# Side-chain recognition between a minibinder and a Tir chaperone

The target was a Tir chaperone from Pseudovibrio, or possibly one domain of it, and its partner was a 66-residue minibinder.

Target sequence: MANQFNSMLTQLGEKWGLSLRLDQQNAVKLTDRHGTVWQLEYYPETGSFTFSGVIDCQIHSEEDYSFWLGLNRERDLMGYSYISVEDGLVHLECTLPADVLDAQQLGNLLENMSGLMVELVDYGAKGTLARSVPLQNGAGQTDGALMFLEV

Starting binder: SKDFEVIEPVLVRAGDREKLLDIAFFFDEERGSLIAVLRIGSRAKSFNLTDPDQYREFIEAAKAEV

Predicted complex (target, then binder):
Amino acid sequence: MANQFNSMLTQLGEKWGLSLRLDQQNAVKLTDRHGTVWQLEYYPETGSFTFSGVIDCQIHSEEDYSFWLGLNRERDLMGYSYISVEDGLVHLECTLPADVLDAQQLGNLLENMSGLMVELVDYGAKGTLARSVPLQNGAGQTDGALMFLEV
Amino acid sequence: SKDFEVIEPVLVRAGDREKLLDIAFFFDEERGSLIAVLRIGSRAKSFNLTDPDQYREFIEAAKAEV
Repeated sequence: MANQFNSMLTQLGEKWGLSLRLDQQNAVKLTDRHGTVWQLEYYPETGSFTFSGVIDCQIHSEEDYSFWLGLNRERDLMGYSYISVEDGLVHLECTLPADVLDAQQLGNLLENMSGLMVELVDYGAKGTLARSVPLQNGAGQTDGALMFLEV
Repeated sequence: SKDFEVIEPVLVRAGDREKLLDIAFFFDEERGSLIAVLRIGSRAKSFNLTDPDQYREFIEAAKAEV
């Protein structure tokens, strides 16, 4: 039950050479090679977990919110993850039932989100990415990496 | 994978002040180096403690967080 997620983390930790253990708040904090800080939290009452990291970006206007909100529609880019906002901070998150993954799949999810965060930080830093990307074929933004285009 | 590290509360004291900071210490076998990773806000910064300049930068960064 509650310890299945702990067992999954133990298996992943053994593969990664880490002591992955939930603290008293059912959470563990990680950093990746890109300097992103992640929180992994388990919710015993629902049997779900959340993996969440803050996107290093600035929010100055409604256009910024529309950009981030729009990315939630890019399923090829986002996979199981989503973008949320809390207290002015933009997050890349994923929340899933623990019992739909094994340790290998959990590790793959975390690695994929680590890579996605780098792309999202770059998009945020270039607030006008769609405007600065040349329209070379009109349909070149299929990966969601180029959500906003200037015509 | 080698891409992730666990950062854990470490009690750090600077003079009369003390605070739990989120830090990882590990050995990077490829470089033969001791690495500290310190969380600063939503980001983490790595320091090669085997390099005297980076060791000093780590100490100053930790003091600033306390």

The site centred on a target strand running through K29, L30, T31 and D32. Binder residues 3, 5 and 7 formed backbone hydrogen bonds along this strand and the adjoining R33, while binder residues 42 and 44 bonded to target V37 and G35. Beside the strand lay a largely nonpolar patch that included target W16, L18 and L110.

All structures and effects on binding were computed predictions, not measurements. Each variant was made from, and compared with, the best design so far, called the baseline.

## 1. A44V

Binder A44, in the fifth strand, shared a backbone hydrogen bond with target G35. Introduced into the baseline, A44V produced essentially no change in predicted binding and was not kept. Valine preserved the bond and rested against target T31 and G35, apparently to little benefit.

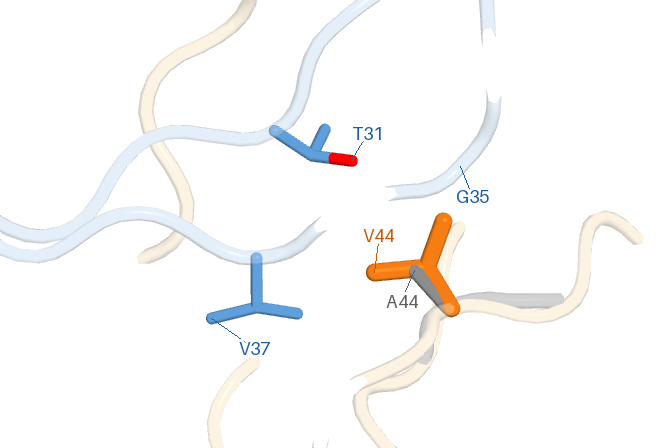
A44V near target T31, G35 and V37, with the old binder overlaid on the new pose, the old side chain gray, the new one orange and target residues blue. In every panel, a dashed line is a polar contact in that particular model; only those that persist from model to model count as bonds in the text.

## 2. S46F

Further along that strand, binder S46 had no persistent contact with the target. S46F was predicted to bind better and became the baseline. The ring only grazed target T31, D32 and G35, but binder A44 now packed against T31 and G35, so the benefit may have been partly indirect.

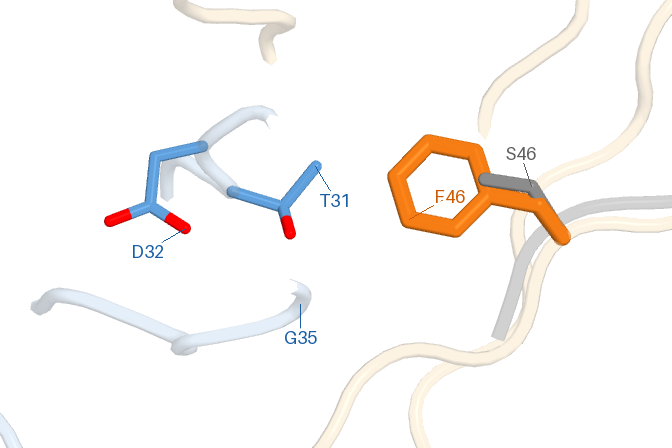
S46F beside target T31, D32 and G35.

## 3. S1I, F4H and A44S

Binder S1 brushed target K15, W16 and E111; F4 lay against target W16, L30, D32, L110 and E111; and A44 met target T31 and G35. Carrying S1I, F4H and A44S, the binder was expected to attach far less firmly. No reliable pose emerged. Polar histidine in a nonpolar patch was a plausible cause, though not an isolated one.

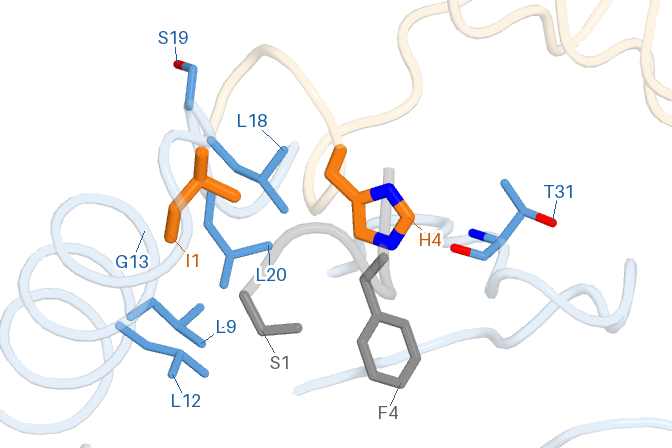
F4H and S1I overlaid on the earlier pose, with target L12, L18, L20 and T31.

## 4. S42Y

Binder S42, in a loop, touched target V54. Placed in the baseline, S42Y produced a large predicted loss in binding. The complex was too uncertain to explain why, although the bulky ring may have been hard to accommodate in this background.

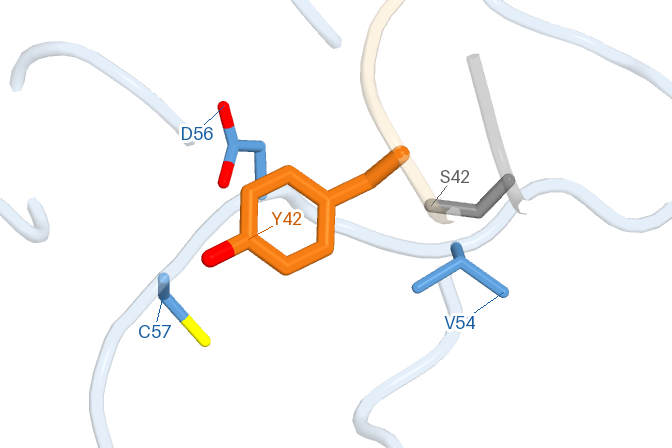
S42Y overlaid on the earlier pose, near target V54, D56 and C57.

## 5. F4H, E5R and F46L

Binder F4 occupied the nonpolar patch, E5 paired with the backbone of target T31, and F46 skimmed the surface nearby. Against the baseline, F4H, E5R and F46L together were predicted to be far worse. The binder could not be placed with confidence, and the mutations' effects could not be separated.

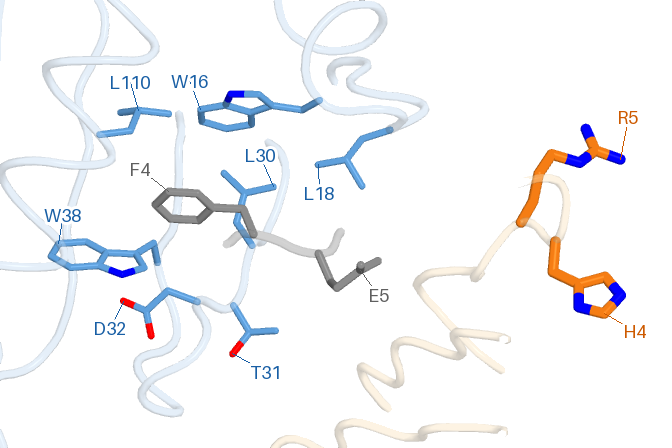
F4H and E5R overlaid on the earlier pose, with target W16, L30, T31 and L110.

## 6. F4I

From the first strand, binder F4 reached target W16, L30, D32, L110 and E111. With F4I, the binder was expected to attach less firmly. Isoleucine retained W16, L30 and D32 but lost the helical L110 and E111, suggesting that the position needed reach as well as hydrophobicity.

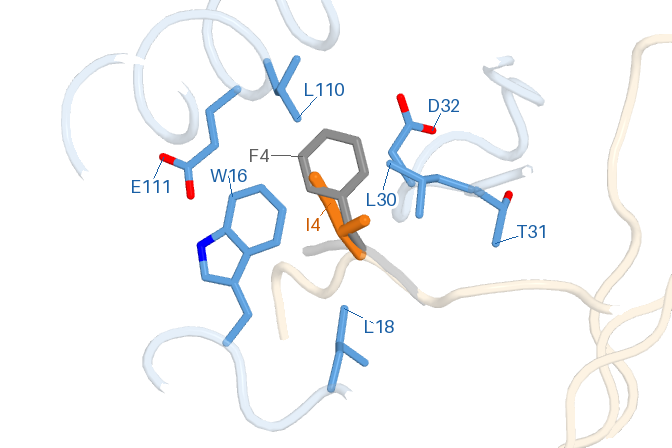
F4I among target W16, L30, D32, L110 and E111.

## 7. I7Y, A44N and F46T

Binder I7 packed against target K29 and V37, while A44 and F46 lay by target T31 and G35. Introduced together, I7Y, A44N and F46T produced a large loss in computed binding, with no dependable pose. Each added a polar group, but none could be blamed individually.

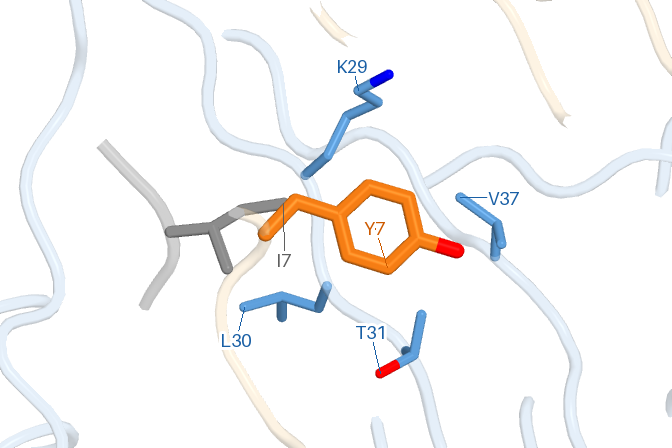
I7Y beside target K29, L30, T31 and V37.

## 8. I7Q

Besides its side-chain packing, binder I7 formed a backbone hydrogen bond with target K29. Relative to the baseline, I7Q was predicted to be far worse, and the binding geometry was unresolved. Glutamine offers the same backbone groups, so the loss of a nonpolar side chain was the likelier cause.

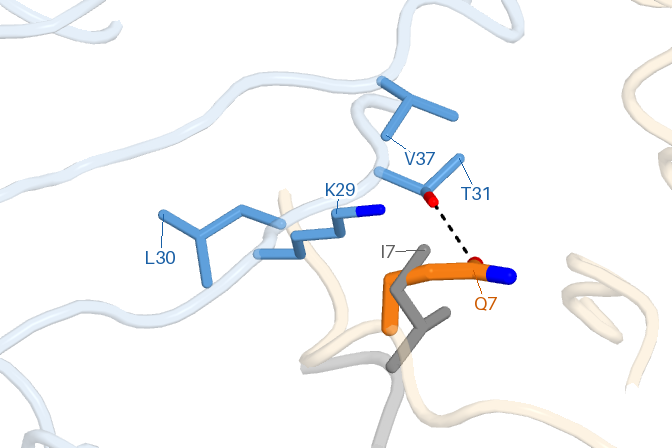
I7Q with target K29, L30, T31 and V37.

## 9. I7L

I7L altered the branching of the same loop residue, which lay against target K29 and V37. Carrying it, the binder was expected to attach more firmly, and this variant became the baseline. Leucine kept the existing contacts and added target L30 and T31, although binder A44 lost its contact with T31. Because the two residues are isomers, a better fit of shape probably explained the gain.

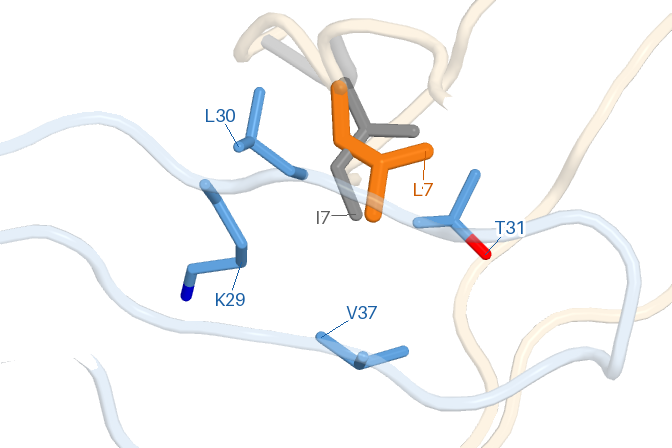
I7L against target K29, L30, T31 and V37.

## 10. F4K

Binder F4 now touched target W16, L30, D32, L110, E111 and S114. Introduced into the baseline, F4K produced a large predicted loss. Lysine formed a salt bridge with E111 but packed only against W16, and binder S1, V6 and L7 also lost contacts. The ion pair apparently could not repay the lost aromatic packing.

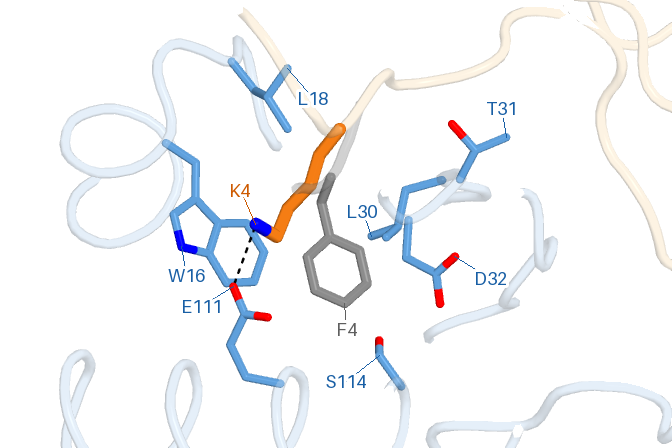
F4K near target W16, L30, E111 and S114.

## 11. E5L, S42E and A44R

Binder E5, S42 and A44 made backbone hydrogen bonds with target T31, V37 and G35, respectively. Compared with the baseline, E5L, S42E and A44R together were computed to be far worse. Leucine packed against target T31, and arginine bonded to target T31, D32 and R33. However, the pose shifted, the backbone pairing at binder positions 42 and 44 disappeared, and binder R43 released target T36. The new contacts seemed a poor exchange.

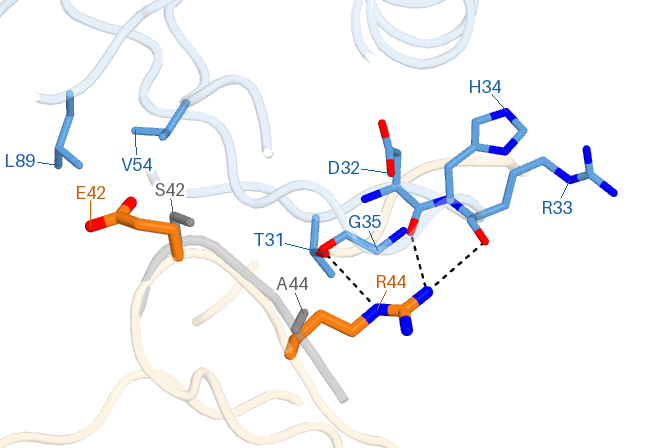
A44R and S42E with target T31, D32, R33, G35 and V54.

## 12. V6F

Binder V6, in the first strand, rested on target L18 and L30. Bearing V6F, the binder was expected to attach far less firmly. The ring kept L30 but traded L18 for target L20 and V28, and binder S1 lost its hydrogen bond to target E111. Phenylalanine was probably too large for valine's place.

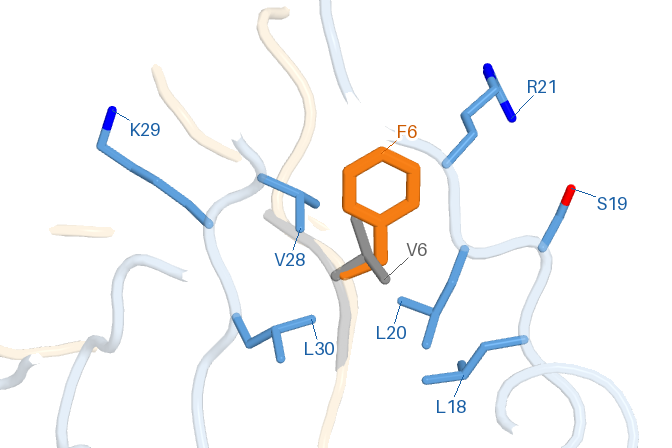
V6F among target L18, L20, V28 and L30.

## 13. F4H, E5D and V6L

Binder F4 and V6 both met target L30, with E5 bonded to target T31 between them. Added to the baseline, F4H, E5D and V6L produced a large loss in modelled binding and left the pose uncertain. Every variant containing F4H had fared similarly, though always alongside other mutations.

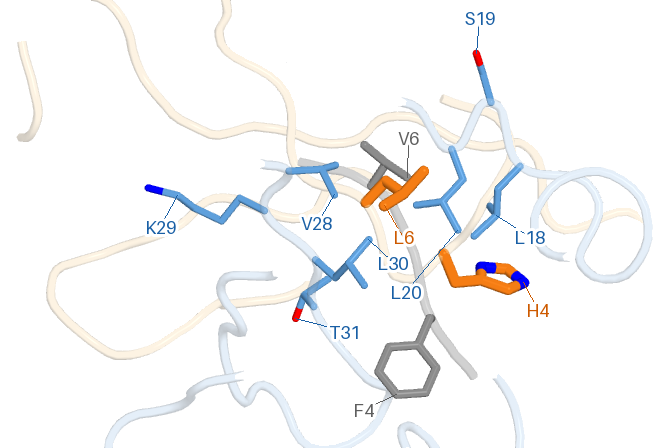
F4H and V6L overlaid on the earlier pose, with target L18, L20, V28 and L30.

## 14. D3K, R43S and A44Q

Binder D3 contacted target R33, R43 bonded to target H34, G35 and T36, and A44 paired with G35. Against the baseline, D3K, R43S and A44Q were jointly predicted to be far worse. No trustworthy pose remained, so repulsion between the lysine and R33, or loss of R43's bonds, was only conjecture.

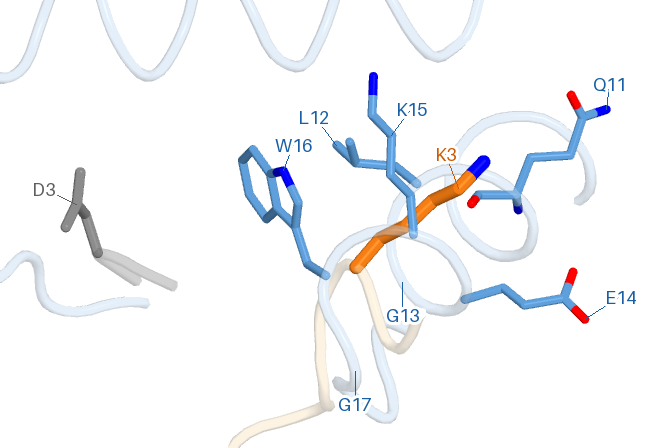
D3K overlaid on the earlier pose, with target E14, K15, W16 and G17.

## 15. S1T

The binder's terminal S1 touched target W16 and hydrogen-bonded to target E111. Carrying S1T, the binder was expected to attach about as firmly, and the baseline stood. Threonine made only glancing contact with E111, implying that the terminal interactions contributed little.

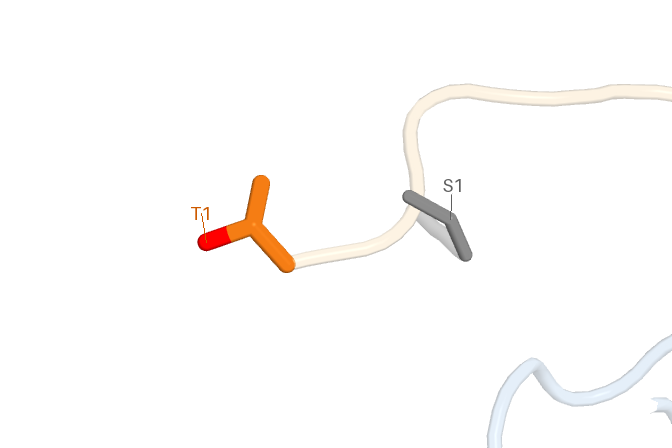
S1T with the old binder overlaid on the new pose and no target residue close enough to draw.

## 16. E5F

Binder E5 engaged target T31 through its backbone alone. Introduced into the baseline, E5F produced a predicted loss in binding. Phenylalanine kept that bond and added packing against target T31, D32 and R33, while binder S1 lost its bond to target E111. These contacts did not readily explain the result.

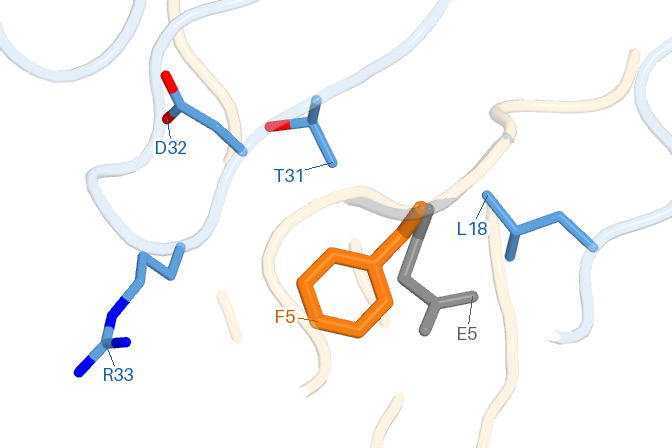
E5F beside target T31, D32 and R33.

## 17. D3T, R39Q and S42Y

Binder D3 lay against target R33, R39 sat near the like-charged target K29, and S42 met target V37 and V54. The combination of D3T, R39Q and S42Y was predicted to be better and became the baseline.

In a shifted pose, binder Q39 hydrogen-bonded to K29 and F4 gained target W38. Binder T3 kept only the backbone bond to R33, while Y42 kept V54 but lost the bond to V37. Relief of charge repulsion may have helped, but no mutation could be credited alone. S42Y had caused a large predicted loss in variant 4, so its effect apparently depended on context.

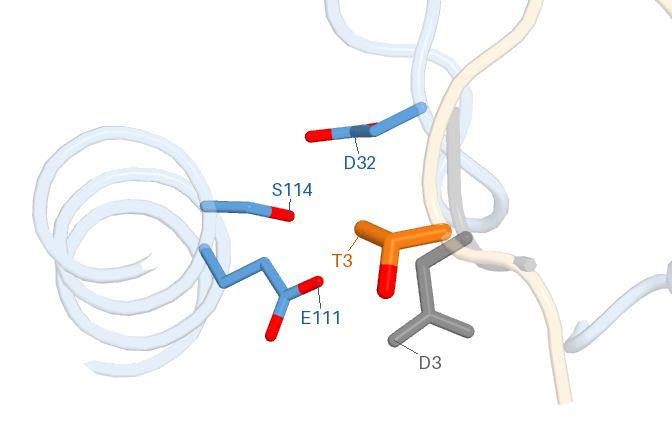
D3T with the old binder overlaid on the new pose, near target D32, E111 and S114.

## 18. T3P, E5Y and V6A

Binder T3 and E5 paired with target R33 and T31, and V6 covered target L18 and L30. With T3P, E5Y and V6A, the binder was expected to attach less firmly. Tyrosine kept its backbone bond, but proline, which lacks an amide hydrogen, left R33 for target W16 and E111. Alanine scarcely reached target K29 and L30. Either lost pairing or thinner packing could have contributed.

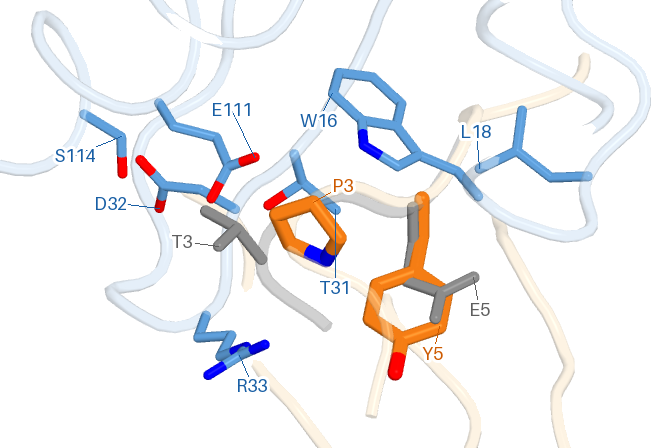
T3P and E5Y with target W16, T31, R33 and E111.

## The final design and the target's preferences

Variant 17 was the best overall. It carried D3T, I7L, R39Q, S42Y and S46F, and was predicted to bind far better than the starting design, with a confidently modelled interface.

Final binder: SKTFEVLEPVLVRAGDREKLLDIAFFFDEERGSLIAVLQIGYRAKFFNLTDPDQYREFIEAAKAEV

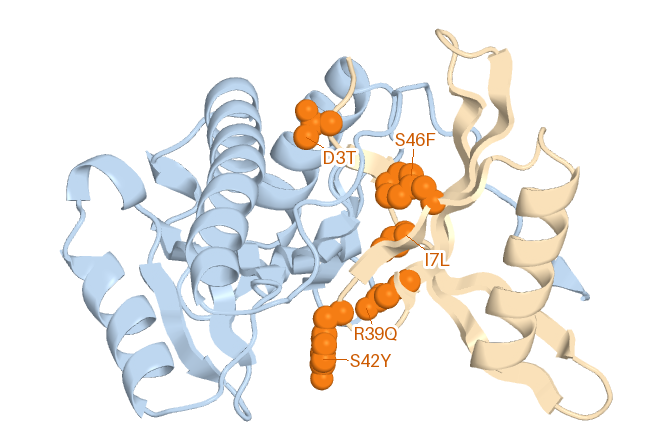
The final complex, with the target pale blue, the binder pale orange and side chains that differ from the start as orange spheres.

The predictions favored a binder whose backbone paired with target K29, T31, R33 and G35, supported by nonpolar side chains of particular shapes. Binder position 4 did best with phenylalanine, spanning target W16, L30 and L110. Position 6 suited the compact valine, and position 7 suited leucine. Phenylalanine helped at position 46, while alanine or valine served at 44. Neutral glutamine at 39, facing target K29, was favored in combination with binder T3 and Y42.

The predictions argued against lysine or a shorter aliphatic residue at position 4, phenylalanine at 5 or 6, and a polar residue at 7. Combinations that disrupted backbone pairing at 3 or 44 also fared poorly. Extra contacts alone were an unreliable guide to predicted binding, and were best sought where they left the strand pairing and the packing at positions 4, 6 and 7 intact.